The target is a bacterial type II toxin-antitoxin system YafQ family toxin.

Target sequence: MFEVKYTTRFKKDYKLLKKRGCDMNKLLDVIDVLREGRELPPQYKDHPLRGDYEGHRDCHIEPDWILIYYKNENTLVLSLTRTGTHSDVF

Starting antibody Fv, numbered sequentially along each chain: VH: EVQLQQSGGELAKPGASVKMSCKSSGYTDEFYFMHWAKQAAGAGLEWIGYILMFVDITAYNAAFKGKATLAADKSSSTAYMAAAALTSEDSAVYYCARFDLITDSYWGQGTTLTVSS VL: DVLMTQAPLTLPVSLGDQASISCRSSQALKRVLGGYYLEWYLQKPGQSPALLIYKASKRASGVPDRFSGSGSGTDFTLKISRVEAEDLGVYYCFQSYYTPNTFGGGTKLEIK

Co-folded model of the target and the binder:
Amino acid sequence: MFEVKYTTRFKKDYKLLKKRGCDMNKLLDVIDVLREGRELPPQYKDHPLRGDYEGHRDCHIEPDWILIYYKNENTLVLSLTRTGTHSDVF
Amino acid sequence: EVQLQQSGGELAKPGASVKMSCKSSGYTDEFYFMHWAKQAAGAGLEWIGYILMFVDITAYNAAFKGKATLAADKSSSTAYMAAAALTSEDSAVYYCARFDLITDSYWGQGTTLTVSS
Amino acid sequence: DVLMTQAPLTLPVSLGDQASISCRSSQALKRVLGGYYLEWYLQKPGQSPALLIYKASKRASGVPDRFSGSGSGTDFTLKISRVEAEDLGVYYCFQSYYTPNTFGGGTKLEIK
């Protein structure tokens, strides 16, 4: 079981999506799968990122709703870095 | 192991306010919900609301809006529930419960509130 | 608000019996990864509630395999294959998909 951490930007992202009326259960469900160390089903298009996000992964809660996260397998930490539409995050 | 320690029992008069606490220990997890529930003597569990500890997003049962206020101090891992304008109908055991998303919930020992005139 | 209706309200059993407790929601719970946001709790006399089943069918850590949960949509069931004395108390279902979250009214499992 991974310990869940978050960034200050993720906190702001979460509040923004909640205010927009997004179904936050969808995000929470994905976070729970990741927290348990399980693989996401293919429809979530989970994939590694490169460059400034080296070591991070991107998955799609919905087609235009992404979660950027980092897992440290040695410390068992899941860090929630960003979430939102592509334009919110990039 | 997660442990929840709730504040001690309260005796209050009608019209007063109370603030009770629920301290979580044993985890360094920063992303979890703290739920609150009421159980009057001989009754079932009634959901009051939750607070998402790290962002202070709250949700309430409509029956408790205006009665209960949920707050959190993330640095001490302590959740608070304040109850105002107390009546005898507020006499109950109040539980906090930490929900680590989906897989586990951990319940405090309960805080007994007695409101008497 | 989603109403969670449990049946029966009181379930008298002999030790070793099978027991079945139902929980019906007034609005269908939506399927999520790995199940439904539906939990079962046992509250033993004088104790806090303790988690038995999460996501409708998954046993919490340390819960014996004689407990099983099933169901979908509006209809959920908790089964105990062989009741032991330690299983006595009040059982609650809880949905956490819709806001406000809601408990069922409880089912008291007691000796005949």

All structures and outcomes here are computed predictions, and none has been confirmed by experiment.

## Variant 1: H:T28S

Problem: H: and L: mark the antibody's heavy and light chains, while target residues have no prefix. What does removing a methyl group in CDR-H1 with H:T28S do?

Solution: Predicted binding is about the same. H:T28 hydrogen bonds to E3 and, through its backbone, to E3 and K5, whereas serine only grazes E3. These bonds seem to contribute little, and the starting design stays.

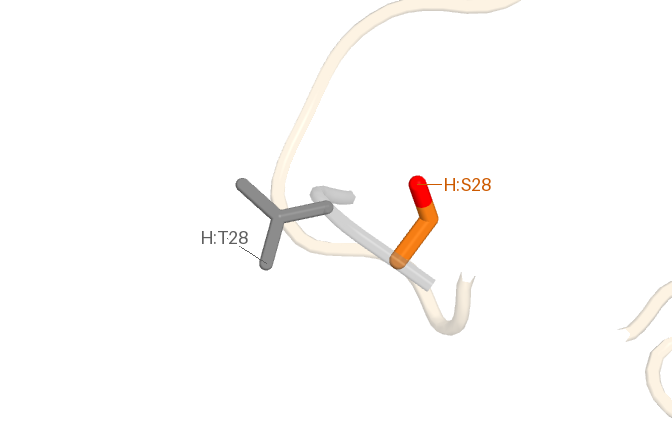
H:T28S, with the old binder overlaid on the new pose, the old side chain gray and the new orange; target residues, otherwise blue, are too distant to appear. These views use one predicted model apiece and draw its polar contacts as dashes; some don't hold up in repeat predictions, and the text doesn't count them.

## Variant 2: H:L101Y

Problem: How does an aromatic ring fare in CDR-H3, with H:L101Y?

Solution: It is predicted to impair binding. Leucine rests against I31 and D32 on a target helix, while tyrosine keeps only D32. Losing the nonpolar contact with I31 may be the cost.

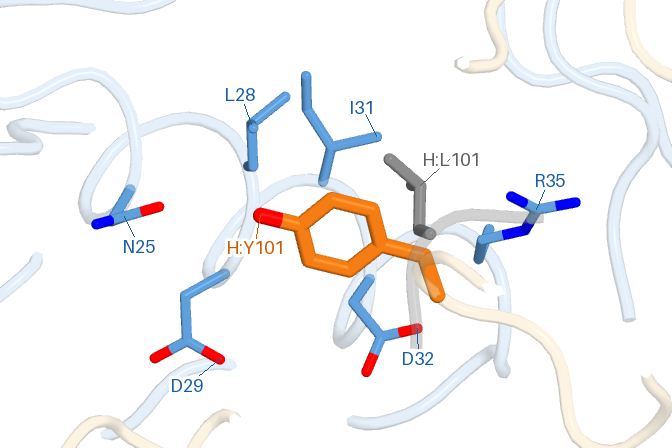
H:L101Y beside target N25, L28, D29, I31, D32 and R35.

## Variant 3: H:I57F

Problem: H:I57F enlarges a nonpolar side chain in CDR-H2. What follows?

Solution: Binding is predicted to be essentially unchanged. Both residues lie against Y14, K15 and K18, suggesting room for either shape. Elsewhere, H:F54 gains Y14, and H:E30 trades its earlier contacts for a hydrogen bond to Y6. Isoleucine stays.

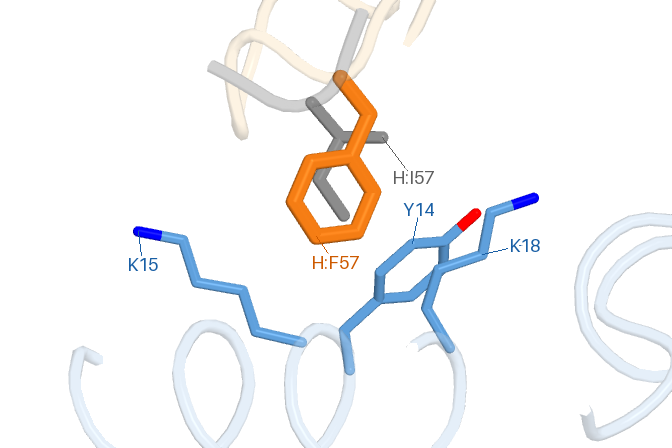
H:I57F with target Y14, K15 and K18.

## Variant 4: H:F31Y

Problem: What is the effect of adding a hydroxyl in CDR-H1 through H:F31Y?

Solution: This is predicted to impair binding severely. H:F31 nestles among V4, F10, Y14 and L28, a hydrophobic patch where a hydroxyl could be crowded or stripped of water. The variant cannot be placed reliably on the target, so this remains an inference.

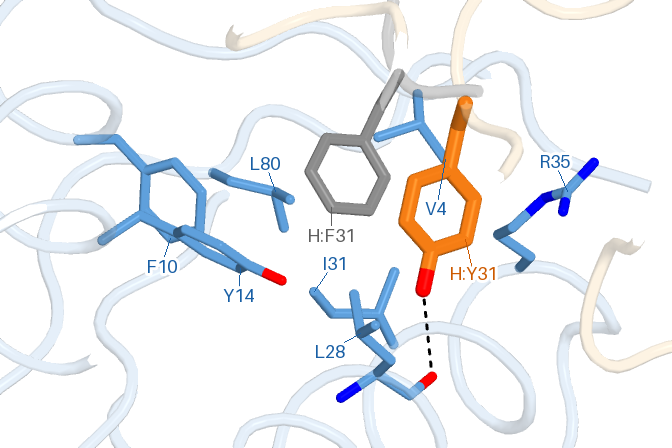
H:F31Y among target V4, F10, Y14, L28, I31, R35 and L80.

## Variant 5: H:L101F

Problem: H:L101F gives CDR-H3 a ring without tyrosine's hydroxyl. How does it compare with leucine?

Solution: The ring is predicted to impair binding. It keeps I31 and reaches L28 and R35, but leaves D32. Since both aromatics fall short, shape probably matters here beyond hydrophobicity or contact with I31.

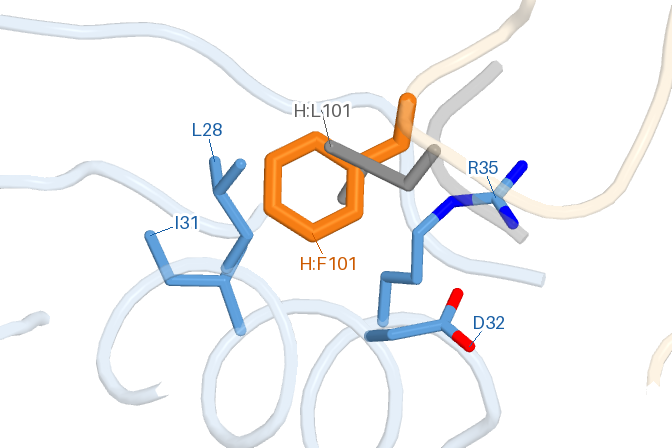
H:L101F against target L28, I31, D32 and R35.

## Variant 6: H:F31N

Problem: What happens when H:F31N puts a small amide in CDR-H1?

Solution: Predicted binding is greatly impaired, and no dependable pose emerges. Asparagine is probably too short and polar to replace the ring against V4, F10, Y14 and L28. Like tyrosine, it brings polarity to an oily site.

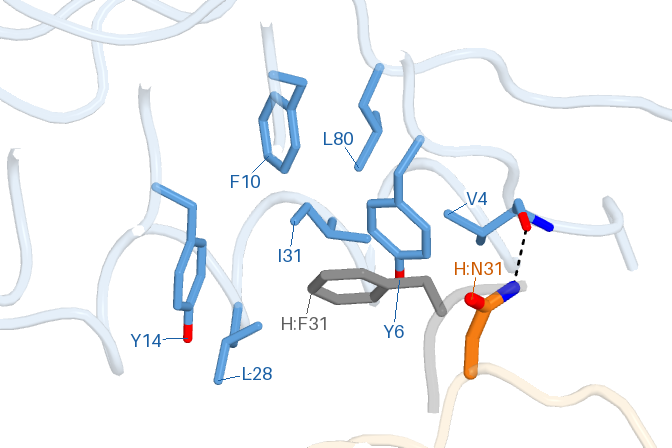
H:F31N with target V4, Y6, F10, Y14, L28, I31 and L80.

## Variant 7: H:T28Y/H:D29F

Problem: H:T28Y/H:D29F makes neighbouring CDR-H1 residues aromatic. How does binding respond?

Solution: The pair is predicted to impair binding. The old residues' hydrogen bonds to E3, V4 and K5 disappear. H:F29 instead leans on V4 and R35, while H:Y28 hardly reaches E3. The new packing apparently fails to repay the lost bonds, though neither change can be blamed alone.

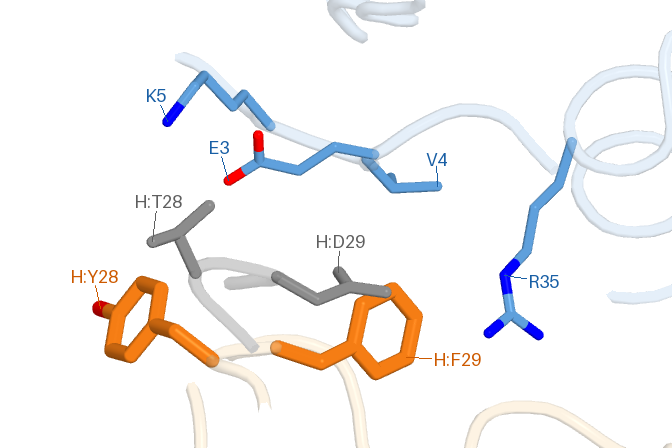
H:T28Y/H:D29F near target E3, V4, K5 and R35.

## Variant 8: H:L52R/L:L33K

Problem: What comes of adding positive charges to CDR-H2 and CDR-L1 with H:L52R/L:L33K?

Solution: Together they are predicted to impair binding sharply, leaving the pose uncertain. H:L52 originally contacts Y14, and L:L33 lies against D29, V33, P41 and Y44. Burying charge on these largely nonpolar surfaces is probably costly, but either change could be responsible.

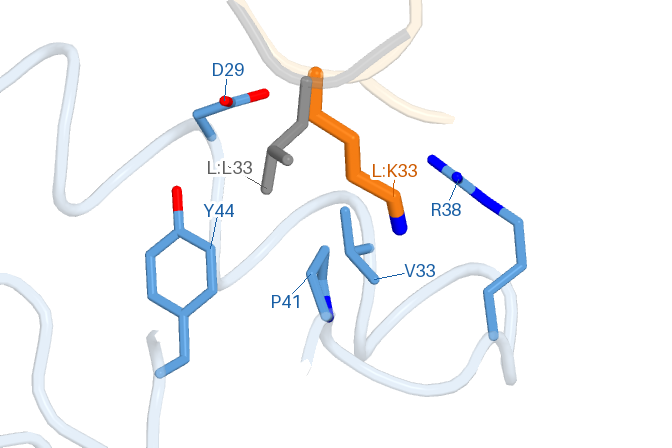
L:L33K overlaid on the earlier design's pose, with target D29, V33, R38, P41 and Y44.

## Variant 9: H:F31E/H:L101F

Problem: H:F31E/H:L101F combines an acid in CDR-H1 with a ring in CDR-H3. What is the net effect?

Solution: A large impairment of binding is predicted, with no trustworthy pose. The original residues cover V4, F10, Y14, L28, I31 and D32. H:L101F alone is less damaging, which suggests that a charge in the hydrophobic site of H:F31 adds to the harm.

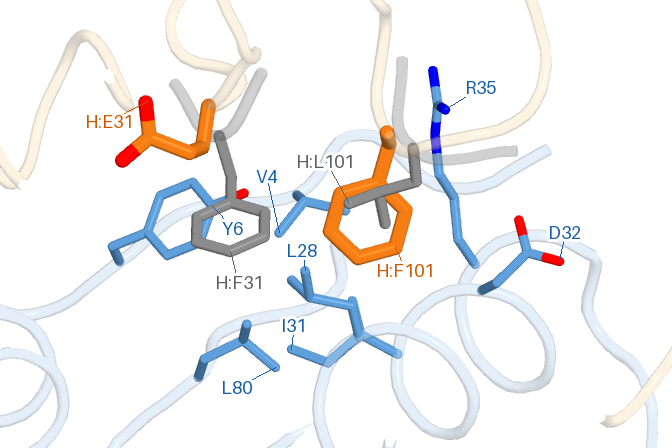
H:F31E/H:L101F amid target V4, Y6, L28, I31, D32, R35 and L80.

## Variant 10: H:T103S

Problem: What does removing a methyl group in CDR-H3 with H:T103S do?

Solution: It is predicted to improve binding. Both residues merely brush D32, so local contacts do not explain the gain. Elsewhere, H:F54 and H:V55 take up contact with Y14 as H:F31 leaves it, and H:E30 loses its backbone bond to V4. This becomes the best design so far.

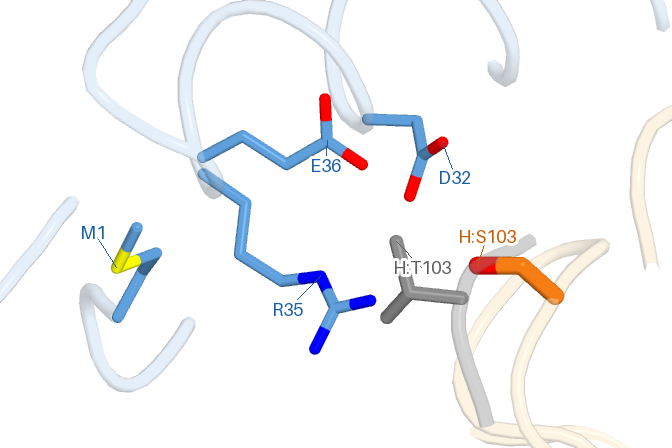
H:T103S near target M1, D32, R35 and E36.

## Variant 11: H:L101Y

Problem: With H:S103 now in the same loop, how does H:L101Y fare?

Solution: Again, tyrosine is predicted to impair binding. It touches L28 in place of leucine's I31 and D32. A new salt bridge between H:D29 and R35 apparently cannot compensate, and leucine stays.

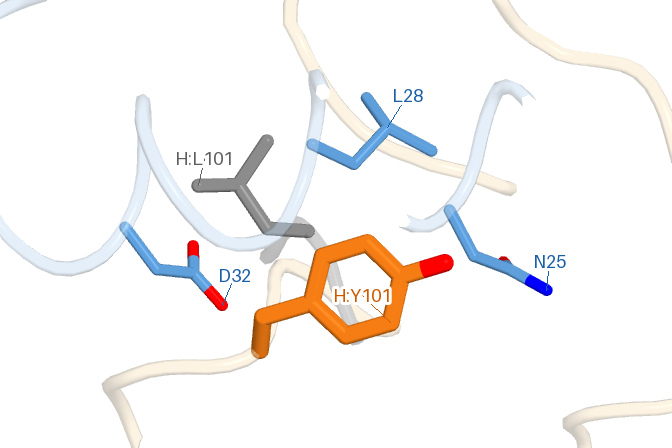
H:L101Y, with the old binder overlaid on the new pose, beside target N25, L28 and D32.

## Variant 12: H:I102L/L:A56G

Problem: H:I102L/L:A56G moves a side-chain branch in CDR-H3 and removes a methyl in CDR-L2. What results?

Solution: Binding is predicted to improve. H:I102 scarcely meets D29, whereas leucine settles against D32. Neither H-bonds nor packing tie L:A56 or L:G56 steadily to the target. D29 also switches partners, gaining a salt bridge with L:R31 and a hydrogen bond with L:Y37 while losing L:V32 and its bond to the L:L33 backbone. A better fit along the helix is plausible, but credit cannot be divided. Both changes carry forward.

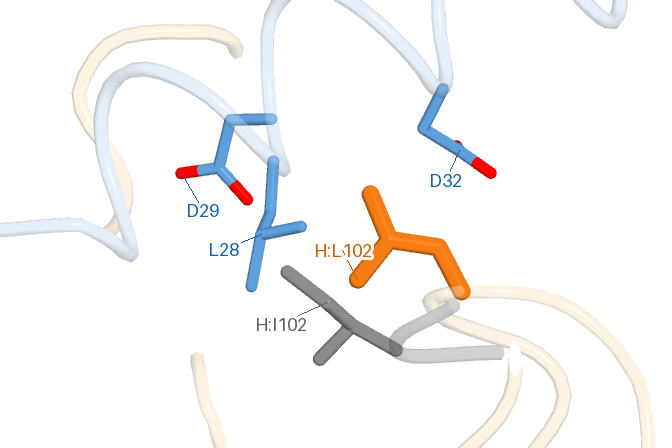
H:I102L beside target L28, D29 and D32.

## Variant 13: L:Y37T

Problem: What happens when L:Y37T replaces a CDR-L1 ring with a small polar side chain?

Solution: The change is predicted to improve binding. Tyrosine lies against N25 and D29 and hydrogen bonds to D29, while threonine makes no lasting contact. The L:R31 salt bridge also goes. Across the interface, however, H:Y27 gains M1 and a hydrogen bond to the F2 backbone, and H:E30 meets Y6. Removing bulk may let the heavy chain seat better. This is now the best design so far.

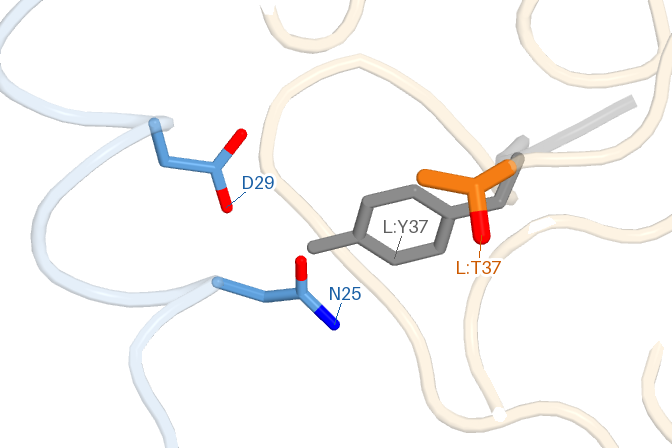
L:Y37T with target N25 and D29.

## Variant 14: H:F54I

Problem: H:F54I swaps a CDR-H2 ring for a branched nonpolar side chain. How do they compare?

Solution: Isoleucine is predicted to impair binding greatly. H:F54 now spans Y6, F10 and Y14, with a backbone hydrogen bond to Y6. Isoleucine retains only the packing against Y6, and H:Y27 loses M1 and F2. This aromatic cluster seems to favor a broad, flat partner, so phenylalanine stays.

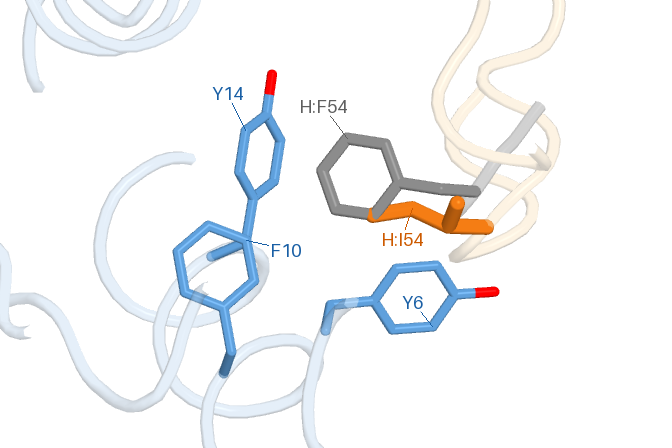
H:F54I facing target Y6, F10 and Y14.

## Variant 15: H:L101Y

Problem: What does H:L101Y do now that its CDR-H3 neighbour is H:L102 and the light chain has changed?

Solution: Here it is predicted to impair binding severely. Leucine contacts L28, I31, D32 and R35, and tyrosine gives up L28. H:Y27 also loses its contacts, and H:D29 its bond to the V4 backbone. The larger ring may be displacing CDR-H1.

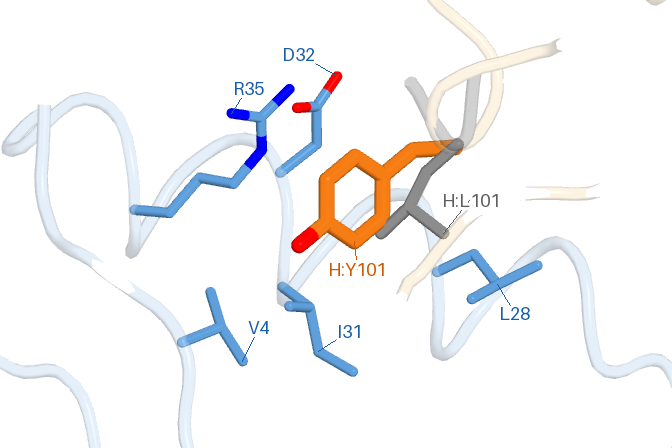
H:L101Y among target V4, L28, I31, D32 and R35.

## Variant 16: H:F31H/H:F54M

Problem: H:F31H/H:F54M puts histidine in CDR-H1 and methionine in CDR-H2. What is the outcome?

Solution: Predicted binding is strongly impaired. Histidine keeps V4 and Y6 and hydrogen bonds to Y6, but loses F10, I31, L80 and the backbone bond to R35. Methionine leaves Y6, F10 and Y14, forming only a backbone bond to K11. Lost hydrophobic packing at either position or both is the likely cause.

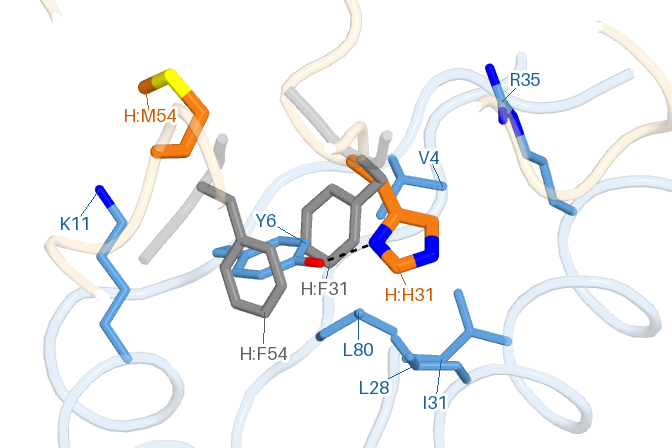
H:F31H/H:F54M with target V4, Y6, K11, L28, I31, R35 and L80.

## Variant 17: H:V55L/H:S103R

Problem: How does H:V55L/H:S103R fare, adding bulk in CDR-H2 and positive charge in CDR-H3?

Solution: The combination is predicted to impair binding and is not kept. Leucine retains valine's K11 and Y14, adds Y6, and trades packing on K15 for a backbone bond. Where serine skims D32 and E36, arginine presses on both and forms a salt bridge with E36, but sits near the positive R35. That repulsion, or the loss of H:Y27's contacts, may outweigh the gains. Neither change is tested alone.

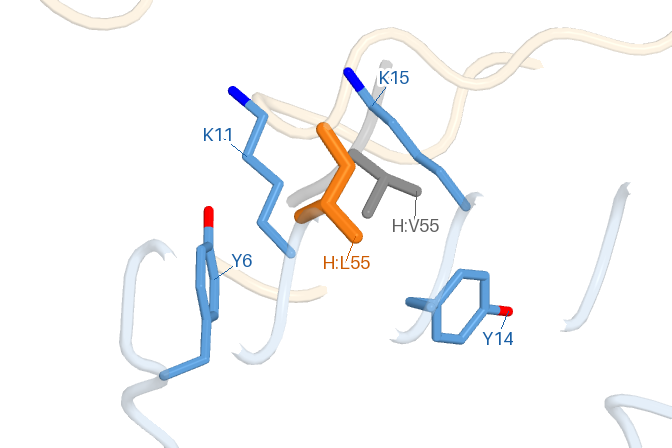
H:V55L beside target Y6, K11, Y14 and K15.

## The resulting design

Variant 13 is the best overall. It carries H:I102L/H:T103S/L:Y37T/L:A56G, has a confidently modelled interface, and is predicted to bind far better than the start.

Final sequence: VH: EVQLQQSGGELAKPGASVKMSCKSSGYTDEFYFMHWAKQAAGAGLEWIGYILMFVDITAYNAAFKGKATLAADKSSSTAYMAAAALTSEDSAVYYCARFDLLSDSYWGQGTTLTVSS VL: DVLMTQAPLTLPVSLGDQASISCRSSQALKRVLGGYTLEWYLQKPGQSPALLIYKGSKRASGVPDRFSGSGSGTDFTLKISRVEAEDLGVYYCFQSYYTPNTFGGGTKLEIK

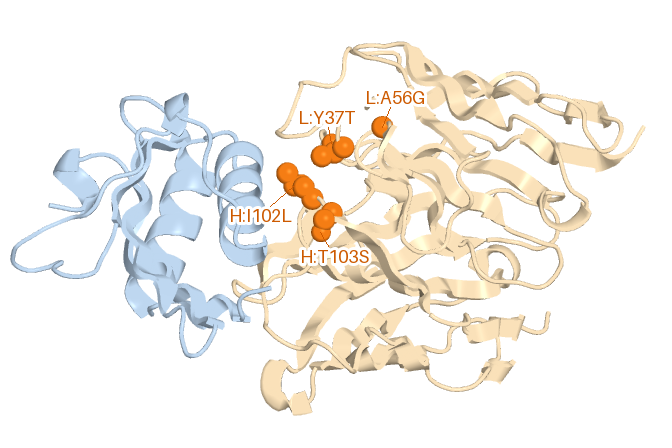
The whole final complex, with the target pale blue, the binder pale orange and side chains that differ from the start as orange spheres.

The predictions favor a hydrophobic centre supplied by the heavy chain. H:F31 places a nonpolar ring against V4, Y6, F10, I31 and L80, and H:F54 places another against Y6, F10 and Y14. Along the helix from N25 to R35, leucine suits H:101, with H:L102 and a small H:S103 beside it. H:F33 covers L28, while H:L52, H:V55 and H:I57 surround Y14, with phenylalanine also tolerated at H:57.

Around this centre, the modelled hydrogen bonds run from H:Y27, H:D29 and H:E30 to F2, V4 and Y6, and from L:Y97 and the L:L33 backbone to D23 and D29. At L:37, a small threonine is favored over tyrosine even though it gives up direct contact.

The predictions argue against polarity or charge at H:31, aromatic rings at H:101 and loss of the ring at H:54. On the evidence of paired changes only, they also disfavor aromatics at H:28 and H:29, positive charges at H:52 and L:33, and leucine at H:55 with arginine at H:103. They favor keeping the central side chains and trimming or reshaping those around them.